# Binding the helical face of a Crocosphaera EF-hand protein

## The target surface

The binder covers a largely helical face of a calcium-binding EF-hand protein from Crocosphaera. Aliphatic and aromatic side chains make up most of this surface, with basic residues along its borders. The binder has 76 residues and lays two helices against it.

Target sequence: MLNPIRERKLSHLFHILDRNHDGVLSRQDFEQVIEEITNIRQWKWGTSEYEELHFFWMCFCNRLEVWADRNGDGKVTESEWLWYLEQMLDRFFSFLYPTSFY

Starting binder sequence: KKKKKKKEEEEEEKQEKIVELLELVQKLFALVFDVLAIMLFGKSFSKEIEKFRKAAAKEAEKLFDQIDKILDELEN

This is the structural model for those sequences.
């Protein structure tokens, strides 16, 4: 279970990623994220900056579709988002800070 | 006109902060995905993995702190 402060901040991040404010994360939101970043940074198609950006956010989208989207409908709810991040970050922190054996 | 122009500047500034946040999120989760891949396929016991772990922990703390600050700024 995430600590309450981290859970609130991850919830805030969910709502930022929800670019069309429909209450779920979908492929369209990640495509919008890529567009908004490239517009602000003025990165052109065909540049390495654009390709790296596109690769990362589409991979993140794919991970959510595979691991968080329980219904398989292409829409990730806030509760699915928080659940998936709890699992992922638990493993991440366990590696960074080898826990005692308790 | 002037009121609309100022509102557009405030929105543009907020969008730049959101883009900065999303770039930090990209760096953080790229690190998370790398660590998870090493956990699944890497050797458990080497000094090289220990050095990587310490460096990853330091970078993760930096990225989380930067993300927290921008999230707090966006709430204001």
């Amino acid at each position: 279970m995430l600590n309450p402060i981290r859970e609130r901040k991850l919830s805030h991040l969910f709502h930022i990623l929800d670019r069309n404010h429909d209450g779920v994360l979908s492929r369209q939101d990640f495509e919008q994220v890529i567009e908004e970043i490239t517009n602000i940074r003025q990165w052109k198609w065909g540049t390495s900056e654009y390709e790296e950006l596109h690769f990362f956010w589409m991979c993140f989208c794919n991970r959510l579709e595979v691991w968080a989207d329980r219904n398989g409908d292409g829409k990730v709810t806030e509760s699915e988002w928080l659940w998936y991040l709890e699992q992922m970050l638990d493993r991440f922190f366990s590696f960074l800070y080898p826990t005692s054996f308790y | 006109k002037k009121k609309k122009k100022k509102k557009e500047e405030e929105e543009e500034e907020k969008q730049e902060k959101i883009v900065e946040l999303l770039e930090l999120v990209q760096k953080l989760f790229a690190l998370v995905f790398d660590v998870l891949a090493i956990m699944l396929f890497g050797k458990s016991f080497s000094k090289e993995i220990e050095k990587f772990r310490k460096a990853a922990a330091k970078e993760a703390e930096k990225l989380f702190d930067q993300i927290d600050k921008i999230l707090d700024e966006l709430e204001n």

All structures and binding effects here are computed rather than measured, and may be mistaken. Each candidate is built from and compared with the reference, the best design so far, initially the starting binder. Edited residues always belong to the binder.

## The first helix and its flanks

With tryptophan in place of Glu16 and threonine in place of Val35, the predicted binding outlook is neutral. Trp16 keeps the contact with target Ile40 and adds Arg41. Thr35, branched and sized like valine, still meets target Phe92 and Phe95, which may explain why its hydroxyl is tolerated.

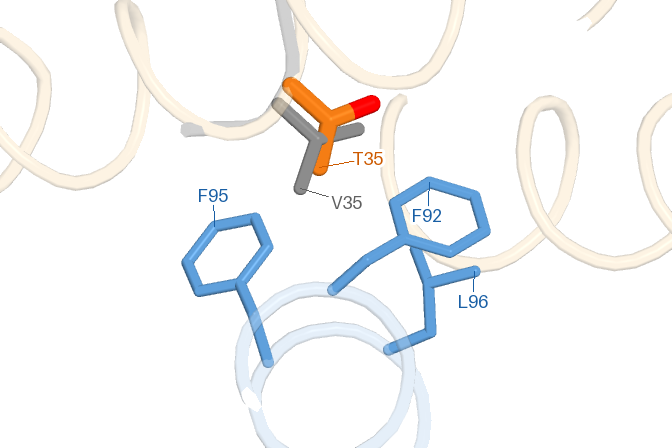
Threonine in place of Val35 beside target Phe92, Phe95 and Leu96, with the old side chain gray, the new one orange and target residues blue. Each close-up shows one of several predicted models, with close polar atoms joined by dashes; the text counts only contacts that most of the models share.

The complex bearing tryptophan in place of Phe33 and glycine in place of Ala56 is predicted to be about as tight as the reference. The larger ring retains target Phe56, Phe60 and Arg63 but exchanges Met88 for Cys59, apparently an even trade. Binder position 56 only grazes target Leu96 in either form.

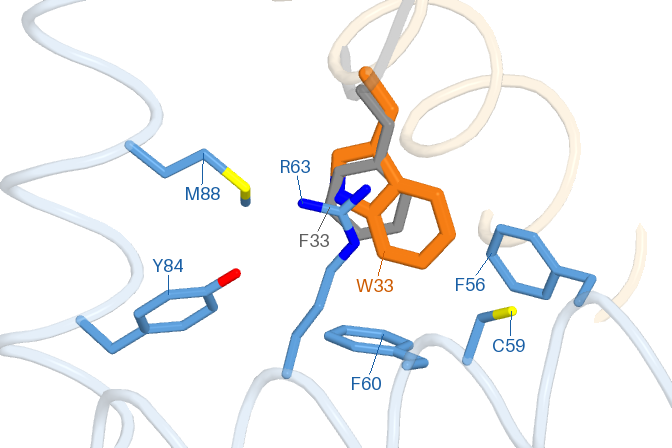
Tryptophan in place of Phe33, with target Phe56, Cys59, Phe60, Arg63, Tyr84 and Met88.

Phenylalanine in place of Leu22, tryptophan in place of Glu61 and aspartate in place of Leu74 together bring no expected change. Phe22 leaves target Trp57 and reaches Ile16, Leu17 and Arg19. Trp61 adds target Phe93, and Asp74 hydrogen-bonds to target His12. The contacts do not explain why these additions yield nothing.

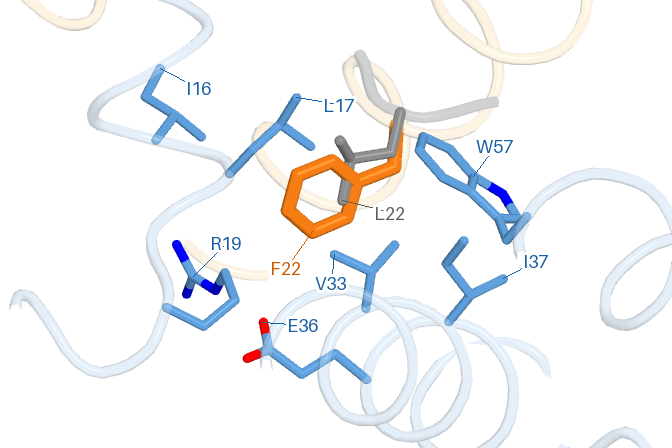
Phenylalanine in place of Leu22, with target Ile16, Leu17, Arg19, Val33, Ile37 and Trp57.

Under alanine in place of Glu16 and leucine in place of Val25, predicted affinity holds steady. Ala16 makes no lasting contact, although binder Gln15 takes over target Ile40. Leu25 keeps target Leu13 and loses Trp57, so the longer side chain buys no new contact.

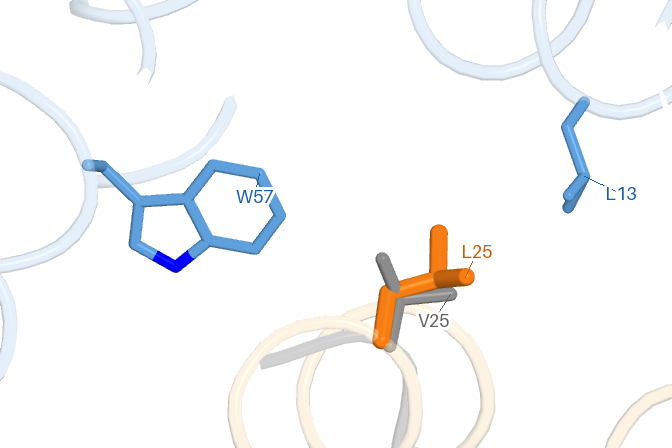
Leucine in place of Val25, with target Leu13 and Trp57.

For arginine in place of Glu16 and alanine in place of Glu20, the prediction is no difference. Arg16 brings a like charge close to target Arg41, which Ala20, like the glutamate, hardly reaches. Solvent may screen the repulsion. With tryptophan and alanine also tolerated, binder position 16 appears permissive.

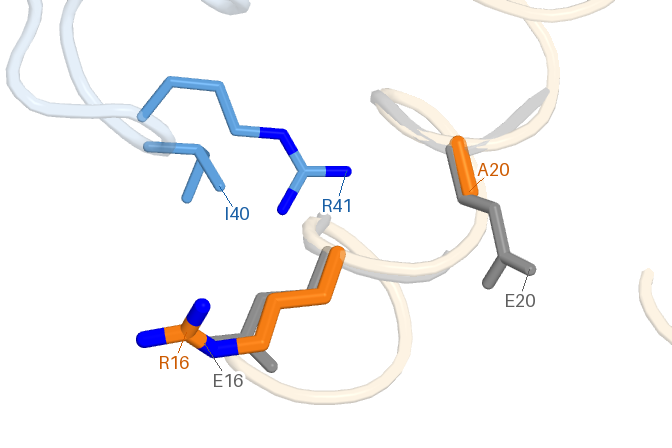
Arginine in place of Glu16 and alanine in place of Glu20, with target Ile40 and Arg41.

## The aromatic centre

With glutamate in place of Gln26, leucine in place of Phe29 and serine in place of Ala56, the binder is predicted to hold the target just as firmly. Glu26 preserves the contacts with target Phe56 and Trp57, and Ser56 stays marginal. Leu29 loses target Leu85 and Met88 but still offers Phe56 and Phe60 a sizeable nonpolar surface, which may suffice.

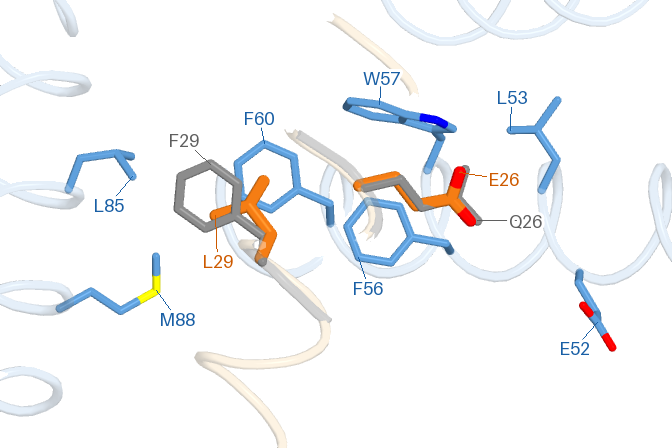
Leucine in place of Phe29 and glutamate in place of Gln26, with target Phe56, Trp57, Phe60, Leu85 and Met88.

With lysine in place of Val19, histidine in place of Gln26 and leucine in place of Ala30, the predicted outlook is strongly negative. Val19 nestles among target Ile37, Ile40 and Arg41, whereas the charged lysine retains only Ile40. His26 adds target Leu53, and Leu30 still meets Phe56. Lost nonpolar contact or crowding near target Phe56 could be responsible, but the edits cannot be separated.

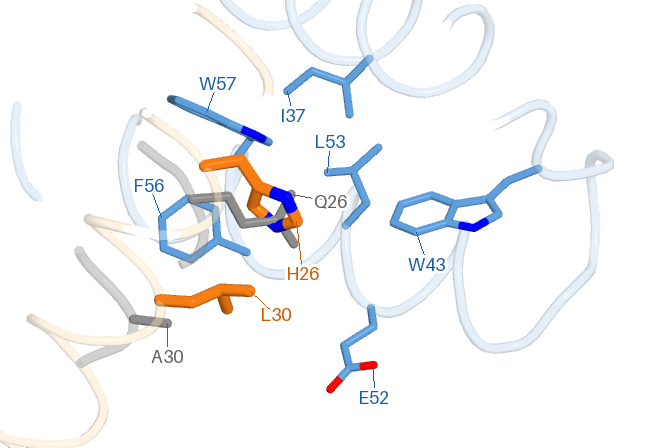
Histidine in place of Gln26 and leucine in place of Ala30, with target Leu53, Phe56 and Trp57.

The complex bearing tryptophan in place of Phe29 and lysine in place of Val35 is predicted to be far looser. Trp29 reaches further, to target Tyr84 and Leu89, but binder Val32 loses target Met88 and binder Phe33 loses target Phe56, suggesting that the indole displaces its neighbours. Lys35 meanwhile sets a charged side chain against target Phe92 and Phe95, which may also be costly.

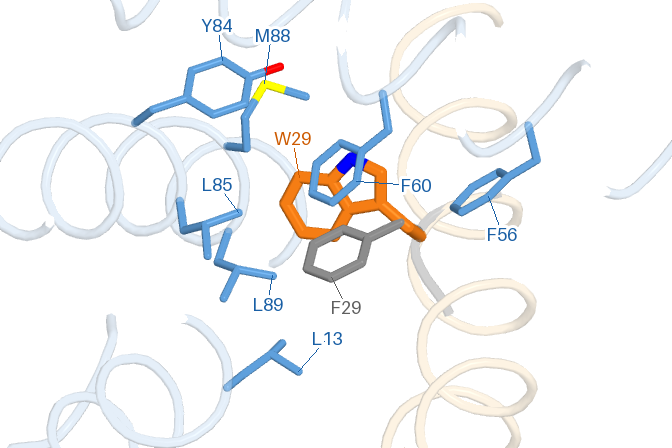
Tryptophan in place of Phe29, with target Phe56, Phe60, Tyr84, Leu85, Met88 and Leu89.

Alanine in place of Val32, tyrosine in place of Phe33 and glutamine in place of Phe64 together give better predicted binding. Tyr33 keeps the phenylalanine's contacts and adds a hydrogen bond to target Tyr84, a plausible though unisolated source of the gain. Ala32 gives up target Met88 but keeps Phe92, and Gln64 still meets target Phe93. This candidate becomes the reference, and all three edits carry forward.

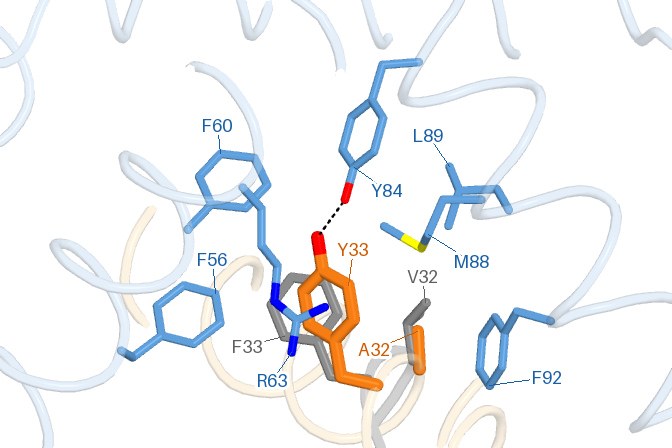
Tyrosine in place of Phe33 and alanine in place of Val32, with target Phe56, Phe60, Arg63, Tyr84, Met88 and Phe92.

## The polar rim and the adjoining core

Under aspartate in place of Glu20 and alanine in place of Asp68, computed affinity is essentially unchanged. Ala68 forfeits a salt bridge with target Lys9, while Asp20 forms one with target Arg41. The two may cancel, or each may contribute little.

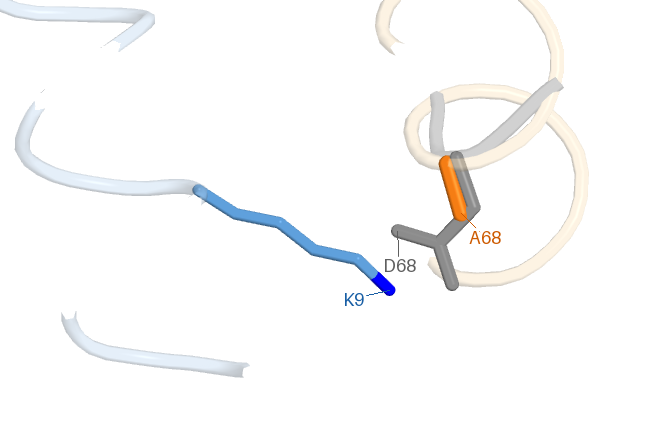
Alanine in place of Asp68, with target Lys9.

For histidine in place of Phe29, phenylalanine in place of Leu31 and leucine in place of Val35, the prediction is much worse binding. The more polar His29 loses target Leu13, Leu85 and Met88. Phe31 leaves target Phe92, and Leu35 exchanges Phe92 and Phe95 for Leu96. Since leucine at position 29 tolerates a similar retreat, histidine's polarity or the widespread loss of contact with target Phe92 may matter more.

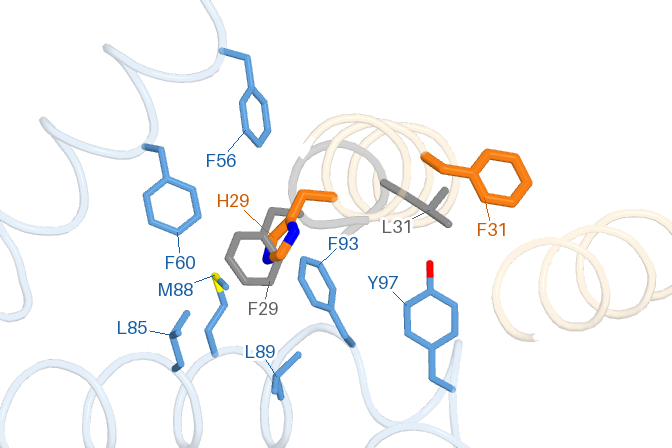
Histidine in place of Phe29 and phenylalanine in place of Leu31, with target Phe56, Phe60, Leu85, Met88 and Tyr97.

With histidine in place of Leu21 and aspartate in place of Glu23, the binder is predicted to hold the target far less firmly. In the reference, Leu21 only brushes target Ile16 and Glu23 pairs with target Arg41. The candidate's placement is too uncertain for new contacts to be read, so the loss remains unexplained.

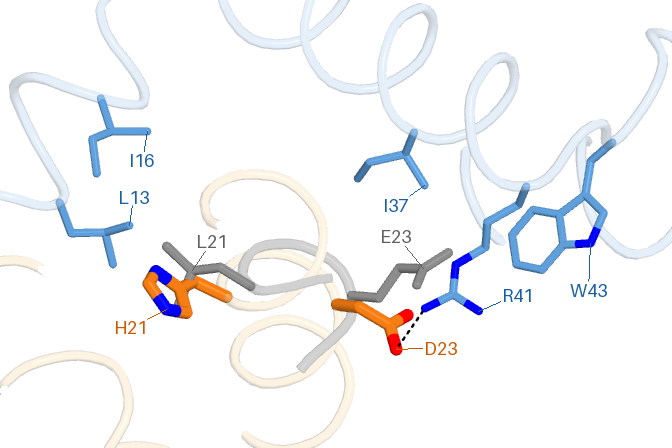
Aspartate in place of Glu23 and histidine in place of Leu21, with target Leu13, Ile16, Ile37, Arg41 and Trp43.

With lysine in place of Gln15, asparagine in place of Ala60 and glutamine in place of Leu71, the modelled outlook is neutral. Lys15 remains peripheral, and Asn60 hydrogen-bonds to target Tyr97. Gln71 keeps the leucine's partners, target Lys9 and His12, and hydrogen-bonds to the backbone of the former and to the histidine. Such bonds may merely replace those made with water.

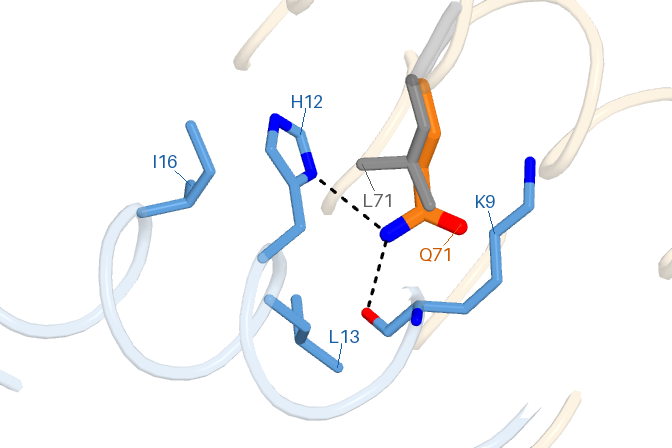
Glutamine in place of Leu71, with target Lys9, His12, Leu13 and Ile16.

The complex bearing glutamine in place of Leu28, tryptophan in place of Tyr33 and glutamine in place of Asp68 is predicted to be looser. Gln28 largely withdraws from target Phe92, and Trp33 loses target Met88 and the hydrogen bond to Tyr84. Gln68 exchanges its salt bridge with target Lys9 for a hydrogen bond. Tryptophan's earlier parity with phenylalanine fits a role for the tyrosine hydroxyl, although the other edits may share the cost.

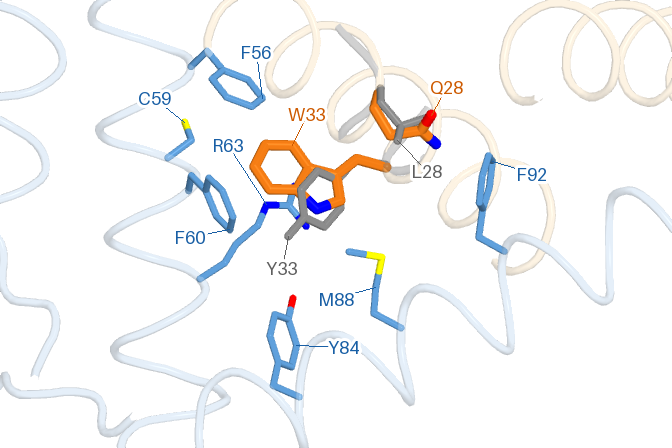
Tryptophan in place of Tyr33 and glutamine in place of Leu28, with target Phe56, Phe60, Tyr84, Met88 and Phe92.

Tyrosine in place of Leu22, serine in place of Gln26 and threonine in place of Phe29 together give much worse predicted binding. Tyr22 hydrogen-bonds to the backbone of target Ile16 but leaves Trp57. Ser26 retains only target Trp57 and Thr29 only Phe60, while binder Tyr33 loses its bond to target Tyr84. The small polar residues probably leave the hydrophobic centre underfilled.

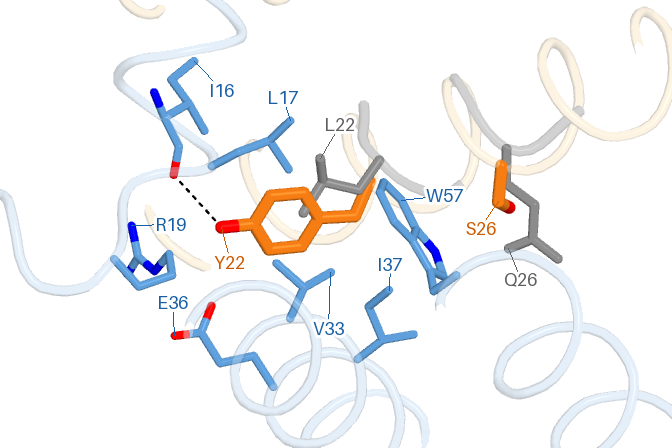
Tyrosine in place of Leu22 and serine in place of Gln26, with target Ile16, Leu17, Val33, Ile37 and Trp57.

## The tryptophans and the target's N-terminal helix

Under leucine in place of Glu23 and phenylalanine in place of Leu71, predicted affinity rises. Leu23 gives up the salt bridge with target Arg41 and rests against Trp43. Phe71 keeps target Lys9 and His12 and extends to Leu13. Both edits plausibly bury more nonpolar surface, though neither is tested alone. This candidate becomes the reference.

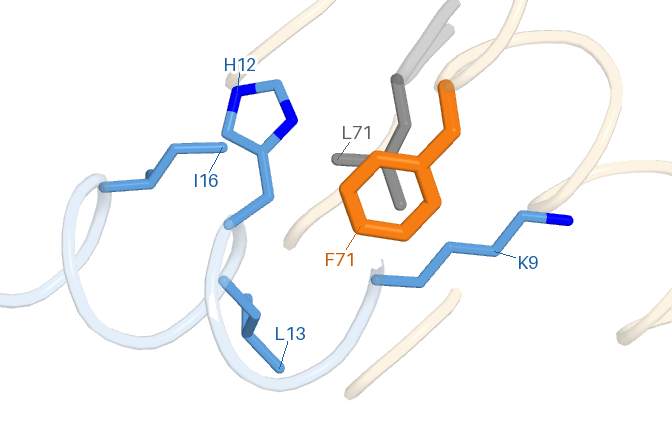
Phenylalanine in place of Leu71, with target Lys9, His12, Leu13 and Ile16.

For isoleucine in place of Gln26 and tyrosine in place of Glu75, the prediction is worse binding. Ile26 gains target Phe60 but loses Leu53 and the hydrogen bond that Gln26 makes to Trp57 in this reference. Binder Phe29 and Ala30 also lose target Phe56. Tyr75 trades a salt bridge with target Arg8 for contact with His12. Either polar loss, or the disturbed centre, could account for the decline.

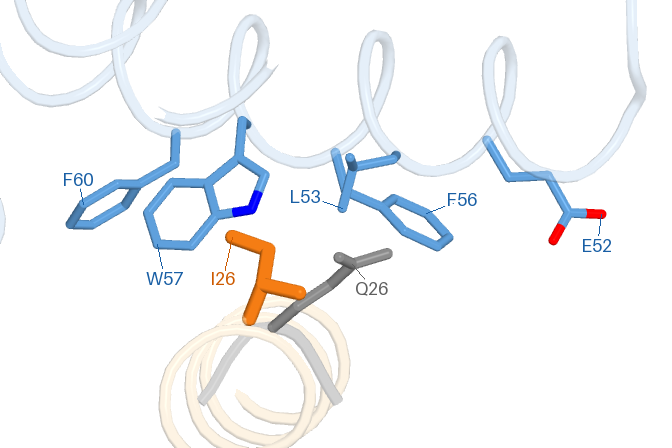
Isoleucine in place of Gln26, with target Leu53, Phe56, Trp57 and Phe60.

## The assembled interface

The best design overall combines Leu23, Ala32, Tyr33, Gln64 and Phe71. It is predicted to bind better than the starting design, with a confidently modelled interface.

Final binder sequence: KKKKKKKEEEEEEKQEKIVELLLLVQKLFALAYDVLAIMLFGKSFSKEIEKFRKAAAKEAEKLQDQIDKIFDELEN

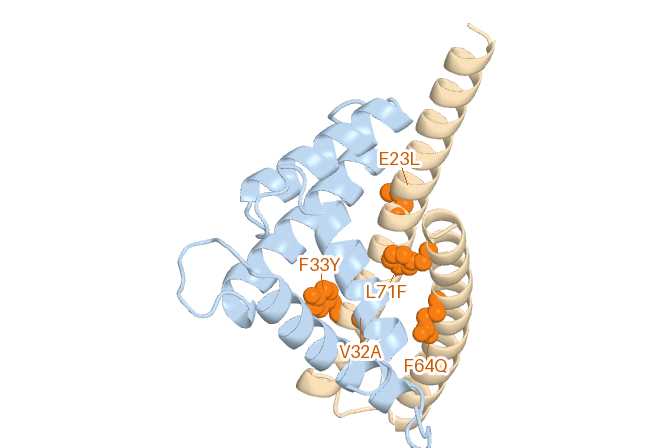
The whole final complex, with the target pale blue, the binder pale orange and side chains that differ from the start as orange spheres.

Because the edits come in groups, preferences at single positions remain inferences. The predictions favor a hydrophobic centre on the binder's first helix: phenylalanine or leucine at position 29 against target Phe56 and Phe60, and tyrosine at 33 within reach of target Tyr84. Binder Leu28, Leu31, Ala32 and a compact residue at 35 cover target Phe92. Glutamine suits position 26 beside target Trp57, with glutamate tolerated in the starting background.

Toward the edges, the predictions favor nonpolar residues at binder positions 19 and 22 near target Ile37, leucine at 23 against target Trp43, and phenylalanine at 71 against target Leu13. Extra polar contacts at the rim bring little predicted benefit, and binder position 16 accepts varied chemistry.

The combinations to avoid, on these predictions, include those with tryptophan, histidine or threonine at binder position 29, lysine at 19 or 35, histidine at 21 paired with aspartate at 23, or edits that uncover target Phe92.